The target is a bacterial protein containing a polymerase nucleotidyl transferase domain, and the sequence used may cover only part of it. Its binding site combined a largely hydrophobic helical face with a neighbouring strand and loops bearing aromatic and acidic side chains.

Target sequence: MDKEMLDTINQYKKNLEALGIRAKKIIIYGSYASGNARTDSDLDLLVLSNDLKNMDLWERLCILGRARLGIKRPMEILGMTEEEYETEHGFSFIRDEVKAKGIEII

Starting binder, a nanobody (VHH): QLQLVESGGGLVQAGGSLRLSCTASGSTSDMGWFRQGPGKEREFVAYISRSGSYTYYADSVKGRFTISRDNAKNTLYLQMNSLKSEDTAVYYCAALDARGYGLAVWGKGTRVTVSS

Here is the predicted structure of the unmutated complex.
Amino acid sequence: MDKEMLDTINQYKKNLEALGIRAKKIIIYGSYASGNARTDSDLDLLVLSNDLKNMDLWERLCILGRARLGIKRPMEILGMTEEEYETEHGFSFIRDEVKAKGIEII
Amino acid sequence: QLQLVESGGGLVQAGGSLRLSCTASGSTSDMGWFRQGPGKEREFVAYISRSGSYTYYADSVKGRFTISRDNAKNTLYLQMNSLKSEDTAVYYCAALDARGYGLAVWGKGTRVTVSS
Repeated sequence: MDKEMLDTINQYKKNLEALGIRAKKIIIYGSYASGNARTDSDLDLLVLSNDLKNMDLWERLCILGRARLGIKRPMEILGMTEEEYETEHGFSFIRDEVKAKGIEII
Repeated sequence: QLQLVESGGGLVQAGGSLRLSCTASGSTSDMGWFRQGPGKEREFVAYISRSGSYTYYADSVKGRFTISRDNAKNTLYLQMNSLKSEDTAVYYCAALDARGYGLAVWGKGTRVTVSS
């Protein structure tokens, strides 16, 4: 894990907290987790936070996207609660990309 | 200002198929389809990530609807199969602006009517 990536994730976590979203875990998945990242690859993050419980998918995407303000690295951010993550059955990418291949940062 | 224009709506018999399109005036990030039935609140239908690698569907449409995108054409699609009367709604395209960091933009909608 290079230091610039960790600094970026820590800044993103601080931005989330400023918006009222406390991340319990942040998981890297996709090309950076598999070691196949290119220079132009997005940093794919899954944010686990119970502060998302009362938001639908679109509300979550908007606030998670707003937390990118000031971060130049290209990122794709998804979010769910810890319970949703543990009991997820219909999202094959959660099982195959995140649980199997993801790198937990916090 | 990013603009989204939906097309492809119409009248179709139950069990039939219809394909909706949504053309964006510029680059977008995540996109989705929503719908609003008569007297109902707008509800989520389907989501696709910026790259197209990740999709998610409302339970009511899983297995019948397929979301896709062609980023070279700035176009989002919704293939709707096995249509039911409950699918009757105005369908809206939504996108996050690529430069606006979580700013949602909505289309004006296209009407789908499913007859029995």

Numbering runs sequentially along each chain, not by an antibody scheme. Every structure and every change in binding described here was predicted by computation, and none was measured.

At the start, the binder's Phe34, Phe44, Tyr47, Ala94 and Leu96 together covered the target's helical Leu57, Trp58 and Leu61, while binder Arg50 formed a salt bridge with target Asp42. Each mutant was built from, and compared with, the best sequence so far, called the working design.

The first mutant was Y54I+A104T. Tyr54 had rested against target Tyr29 and Phe93, while Ala104 only grazed target Trp58 and Cys62. The result was a large predicted gain, and this became the working design. Ile54 kept both aromatic partners and added target Leu78 and Phe91, and Thr104 packed against Trp58 and hydrogen-bonded to it. A branched aliphatic side chain may fit that hydrophobic patch better than tyrosine, but either mutation could have driven the gain.

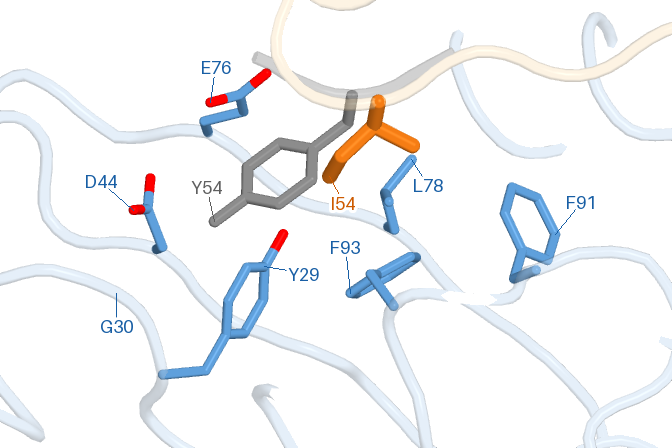
Y54I among target Tyr29, Leu78, Phe91 and Phe93, with the old side chain gray, the new one orange and target residues blue. Each close-up shows one of several predicted models, with close polar atoms joined by dashes; the text goes by what most predictions agree on, which may be fewer bonds.

In S49P+Y101N, the replaced serine had brushed target Glu76, and the tyrosine had lain against target Arg68 and Leu69. Predicted binding was essentially unchanged, so neither mutation was kept. Pro49 leaned on Glu76, whereas Asn101 only skimmed target Arg66. Gains and losses may have cancelled, or the tyrosine may have contributed little.

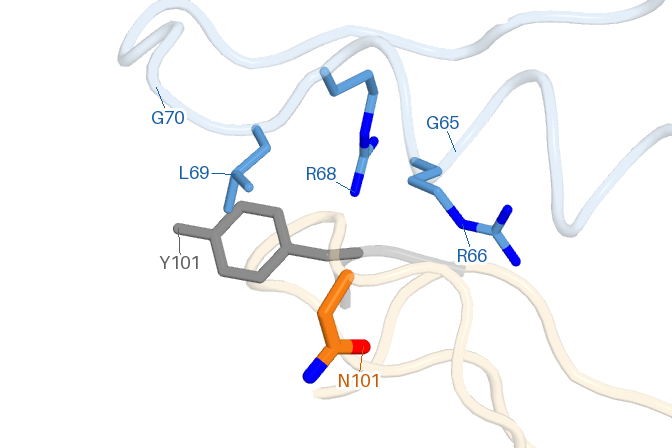
Y101N beside target Arg66, Arg68 and Leu69.

D30M+Y101E changed that tyrosine again, along with Asp30, which touched target Leu61. The modelled interaction got weaker. Met30 extended from Leu61 to target Glu76 and Leu78, but Glu101 hardly reached the target. Since losing the ring had just been tolerated, the new charge or the methionine may have been responsible.

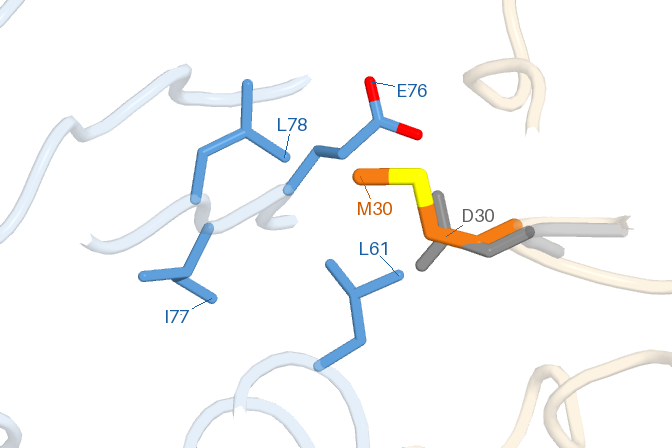
D30M near target Leu61, Glu76 and Leu78.

Next came S49H+R50K. Ser49 lay at the edge of target Glu76, and Arg50 supplemented its salt bridge with a backbone hydrogen bond to that glutamate. This mutant underperformed in silico. His49 hydrogen-bonded to Glu76, while Lys50 kept only the salt bridge. New backbone bonds formed at target Arg66 and Arg68, but binder Asp30, Phe44 and Tyr47 lost packing, suggesting a less favorable seating.

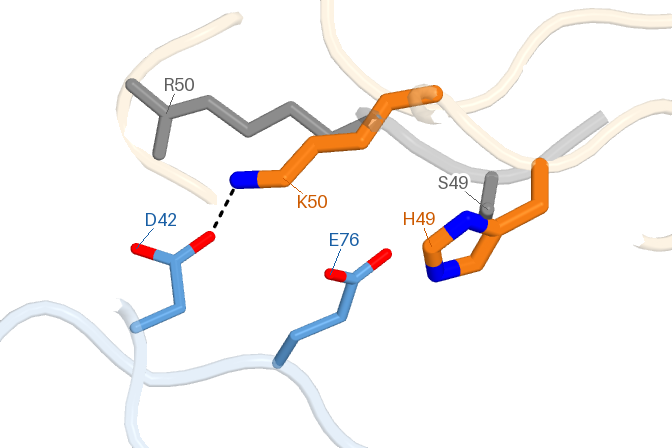
S49H+R50K with target Asp42 and Glu76.

D30P+A94E altered two residues facing the helix, Asp30 on target Leu61 and Ala94 on target Trp58. A large predicted loss followed. Pro30 made only glancing contacts, and although Glu94 hydrogen-bonded to Trp58, binder Thr104 no longer did. Burying a carboxylate is costly, and proline may also have distorted its loop.

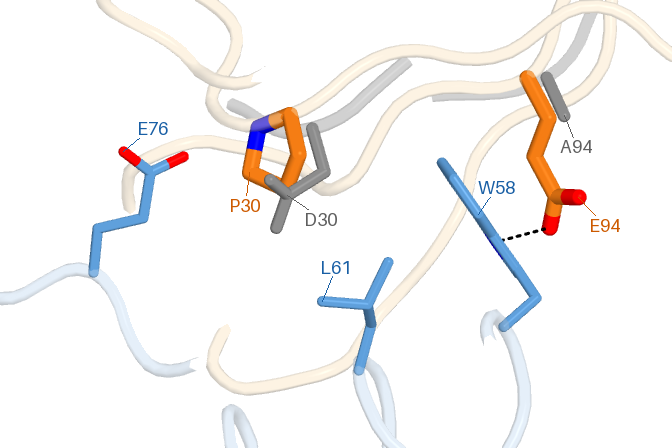
D30P+A94E around target Trp58, Leu61 and Glu76.

D30Y+L96V replaced the same aspartate together with Leu96, which sat against target Trp58 and Leu61. The pair was predicted to bind worse. Tyr30 touched Leu61 and Glu76 on the target and hydrogen-bonded to its Ile77 backbone, but Val96 scarcely reached Trp58. Thinner coverage of the helix plausibly outweighed the additions.

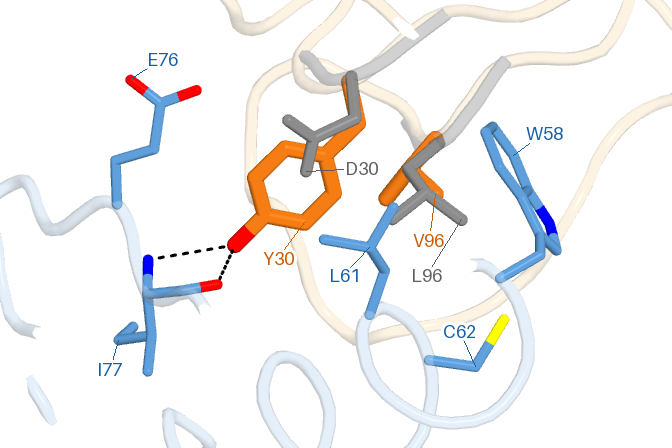
D30Y+L96V with target Trp58, Leu61, Glu76 and Ile77.

R50L+Y56W exchanged the arginine that held target Asp42 and Glu76, and a tyrosine lying on target Leu57, Gly90 and Phe91. The outcome was a predicted loss. Leu50 made neither of the arginine's polar bonds, while Trp56 still met Leu57 and Phe91. Those missing bonds are the likelier cause, as leucine offers little to an acidic surface.

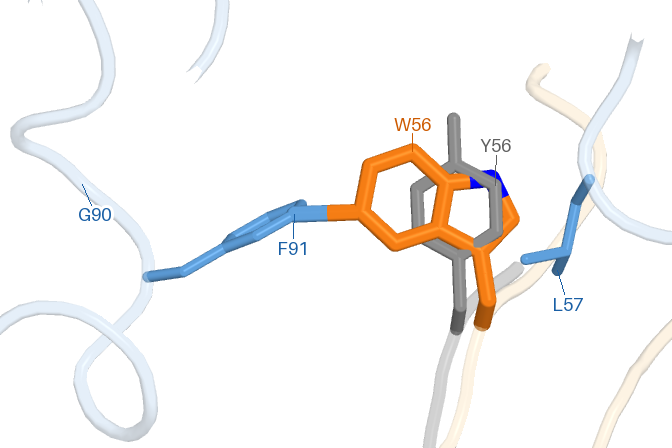
Y56W against target Leu57, Gly90 and Phe91.

In A95V+T104V, valines replaced an alanine that brushed target Trp58 and the threonine hydrogen-bonded to it. The modelled interaction became far weaker. No reliable binding arrangement emerged, so contacts cannot explain the result. Valine resembles threonine in shape but lacks its hydroxyl, which may have mattered, as may extra bulk at position 95.

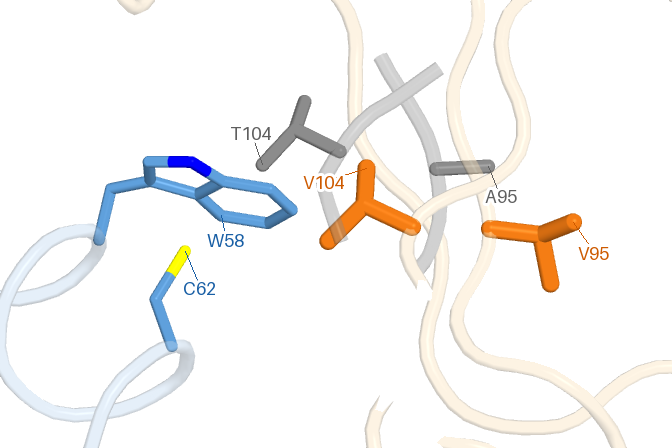
A95V+T104V near target Trp58 and Cys62.

L96W+T104M enlarged two binder residues that both contacted target Trp58, with Leu96 also touching target Leu61. This mutant was predicted to bind much worse. Again the complex could not be placed with confidence, leaving crowding around Trp58 and loss of the hydroxyl as conjectures.

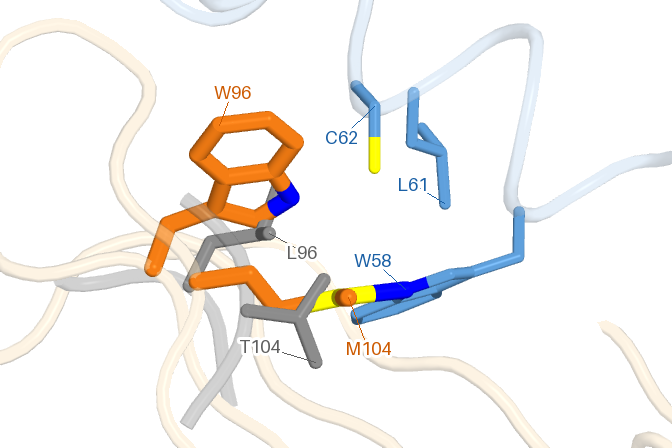
L96W+T104M beside target Trp58, Leu61 and Cys62.

D30H+L103S changed the aspartate on target Leu61 and a leucine with no lasting target contact. It outperformed the working design in silico and took its place. His30 packed on both Leu61 and target Glu76, while Ser103 stayed out of the interface. Removing a negative charge near Glu76 may have helped. However, methionine and tyrosine had done that too in losing pairs, so histidine's fit or the accompanying mutations probably mattered.

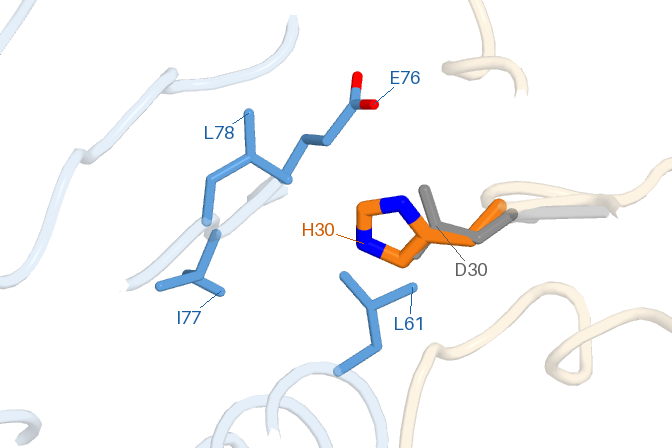
D30H near target Leu61 and Glu76.

Y47R+R99L followed. Tyr47 had spanned target Leu57, Leu61 and Leu78, whereas Arg99 had no regular partner. The predicted loss was large. Arg47 touched target Trp58 and Leu61 but gave up the other two leucines, and binder Phe44 also left Leu57. A backbone hydrogen bond from Leu99 to target Arg68 apparently could not offset placing a charge on this hydrophobic patch.

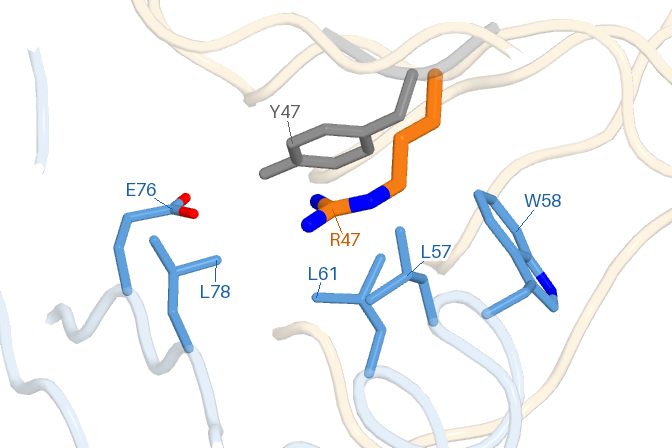
Y47R among target Leu57, Trp58, Leu61 and Leu78.

I54N+G102D replaced Ile54, then resting on target Tyr29, Leu78 and Phe93, and a glycine that skimmed target Cys62, Gly65 and Arg66. The modelled interaction weakened sharply. Asn54 retained only Phe93, and Asp102 leaned on Arg66. A polar amide probably suited the hydrophobic patch poorly, though losing glycine's flexibility could also have hurt.

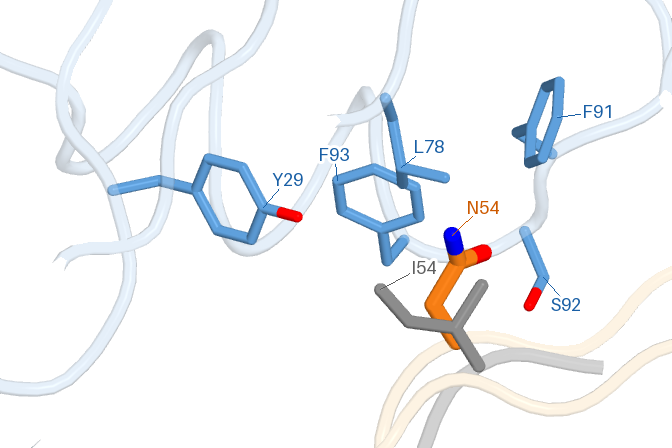
I54N with target Tyr29, Leu78, Phe91 and Phe93.

Y101M+T104I swapped the tyrosine on target Arg68 and Leu69 and the threonine bonded to target Trp58. It underperformed by a wide margin in silico. Met101 held only Leu69, while Ile104 packed against Trp58 and target Cys62 without a hydrogen bond. Added hydrophobic contact seemed no substitute for the hydroxyl.

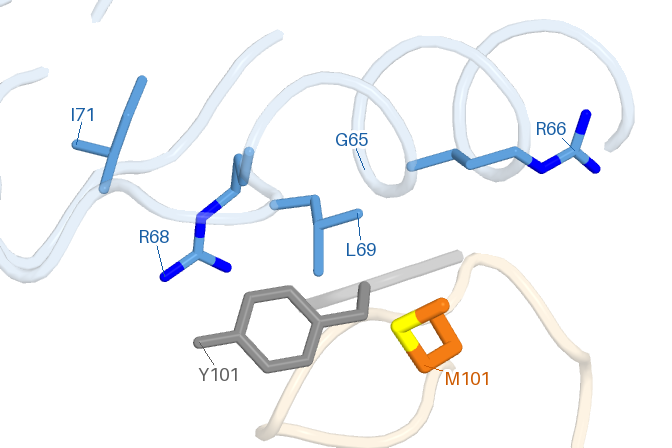
Y101M beside target Arg68 and Leu69.

H30D+T104A restored two starting residues, replacing the histidine on target Leu61 and Glu76 and the threonine on target Trp58. Predicted binding was far worse. Asp30 merely grazed the helix, and Ala104 touched Trp58 without hydrogen-bonding. Because Ile54 and Ser103 remained in the binder, at least one of the reverted positions mattered in its own right.

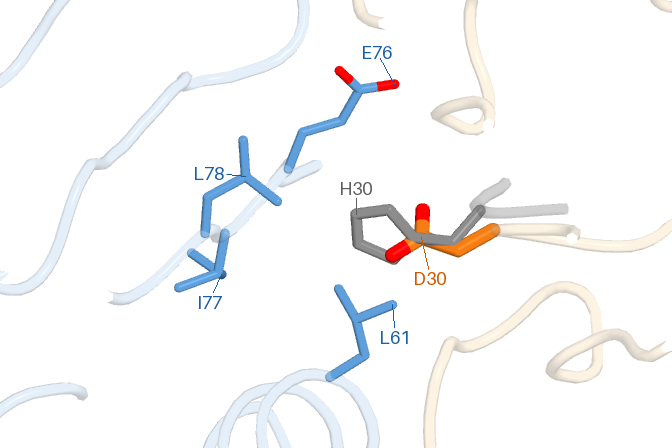
H30D next to target Leu61 and Glu76.

S49N+G100R changed the serine at the fringe of target Glu76 and a glycine without a consistent contact. The modelled interaction got stronger, and both mutations joined the working design. Asn49 packed against Glu76 and hydrogen-bonded to it, binder Tyr47 gained target Trp58, and Arg100 found no steady partner. An amide suits a carboxylate, but His49 had also bonded there in a losing pair, so the bond alone did not ensure a gain.

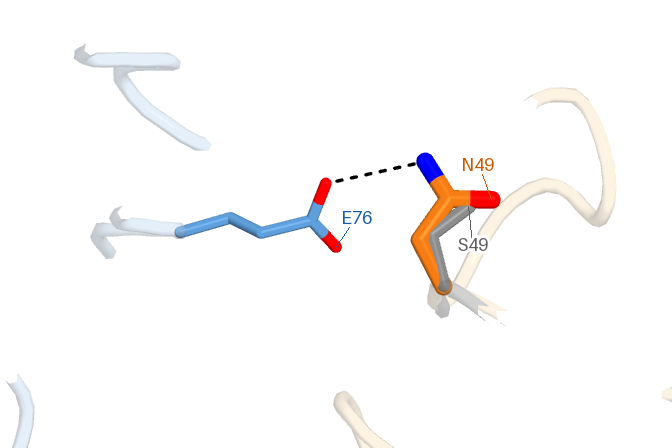
S49N with target Glu76.

In Y47I+L96V, both original residues touched target Trp58 and Leu61, with Tyr47 also covering target Leu57 and Leu78, and Leu96 now reaching target Cys62. A large predicted loss resulted. Val96 kept its partners this time, but binder Ile47 and Ile54 both lacked contact with Leu78, and binder Phe44 lost Leu57. The smaller side chains probably loosened the hydrophobic centre.

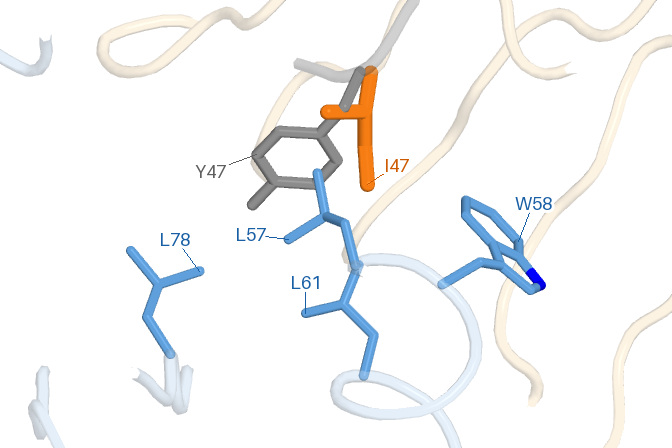
Y47I among target Leu57, Trp58, Leu61 and Leu78.

N49D+L96F replaced the asparagine bonded to target Glu76 and the leucine on target Trp58, Leu61 and Cys62. The mutant was predicted to bind worse. Phe96 kept the same neighbours, whereas Asp49 lost the hydrogen bond and brought a negative charge close to Glu76. Repulsion is a plausible cause, although binder Tyr47 also slipped off Trp58, perhaps displaced by the larger Phe96.

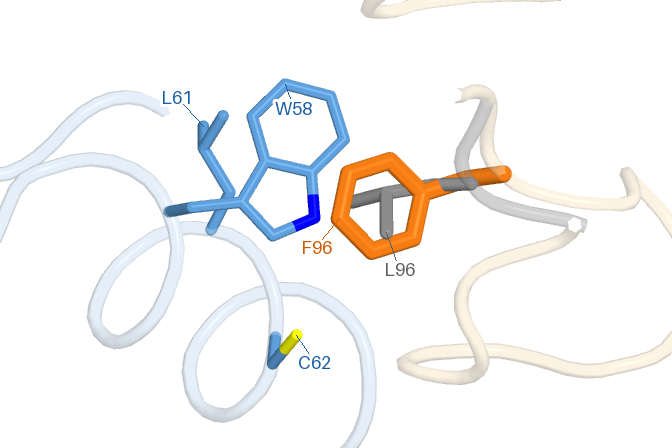
L96F against target Trp58, Leu61 and Cys62.

The best design overall carried D30H+S49N+Y54I+G100R+L103S+A104T. It was predicted to bind far better than the starting nanobody, with a confidently modelled interface.

Final sequence: QLQLVESGGGLVQAGGSLRLSCTASGSTSHMGWFRQGPGKEREFVAYINRSGSITYYADSVKGRFTISRDNAKNTLYLQMNSLKSEDTAVYYCAALDARRYGSTVWGKGTRVTVSS

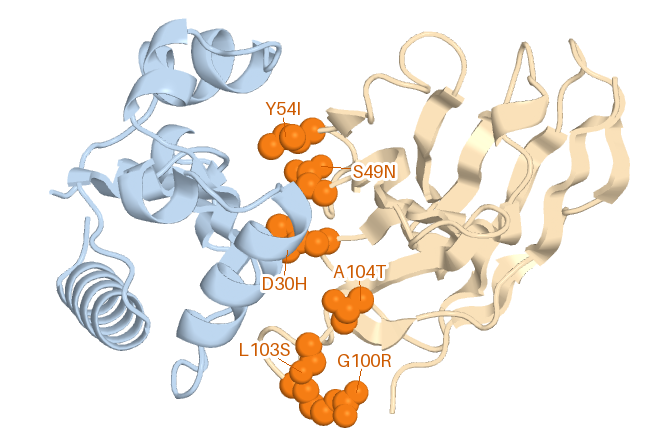
The final complex, with the target pale blue, the binder pale orange and side chains that differ from the start as orange spheres.

The predictions favor a binder that covers the target's Leu57, Trp58, Leu61 and Leu78 with closely fitted hydrophobic side chains: tyrosine at binder position 47 and leucine at 96, supported by Phe34, Phe44 and a small Ala94. They also favor isoleucine at 54 for the target's aromatic patch, and threonine at 104 to hydrogen-bond with Trp58. Facing the target's acidic Asp42 and Glu76, the preferred binder residues were Arg50, Asn49 and His30.

Since mutations came in pairs, each preference remains an inference. With that caution, the predictions argue against acidic residues near target Glu76, charges or amides in the hydrophobic patches, resizing binder Tyr47 or Leu96, and giving up the hydroxyl of Thr104, whose every replacement accompanied a large predicted loss.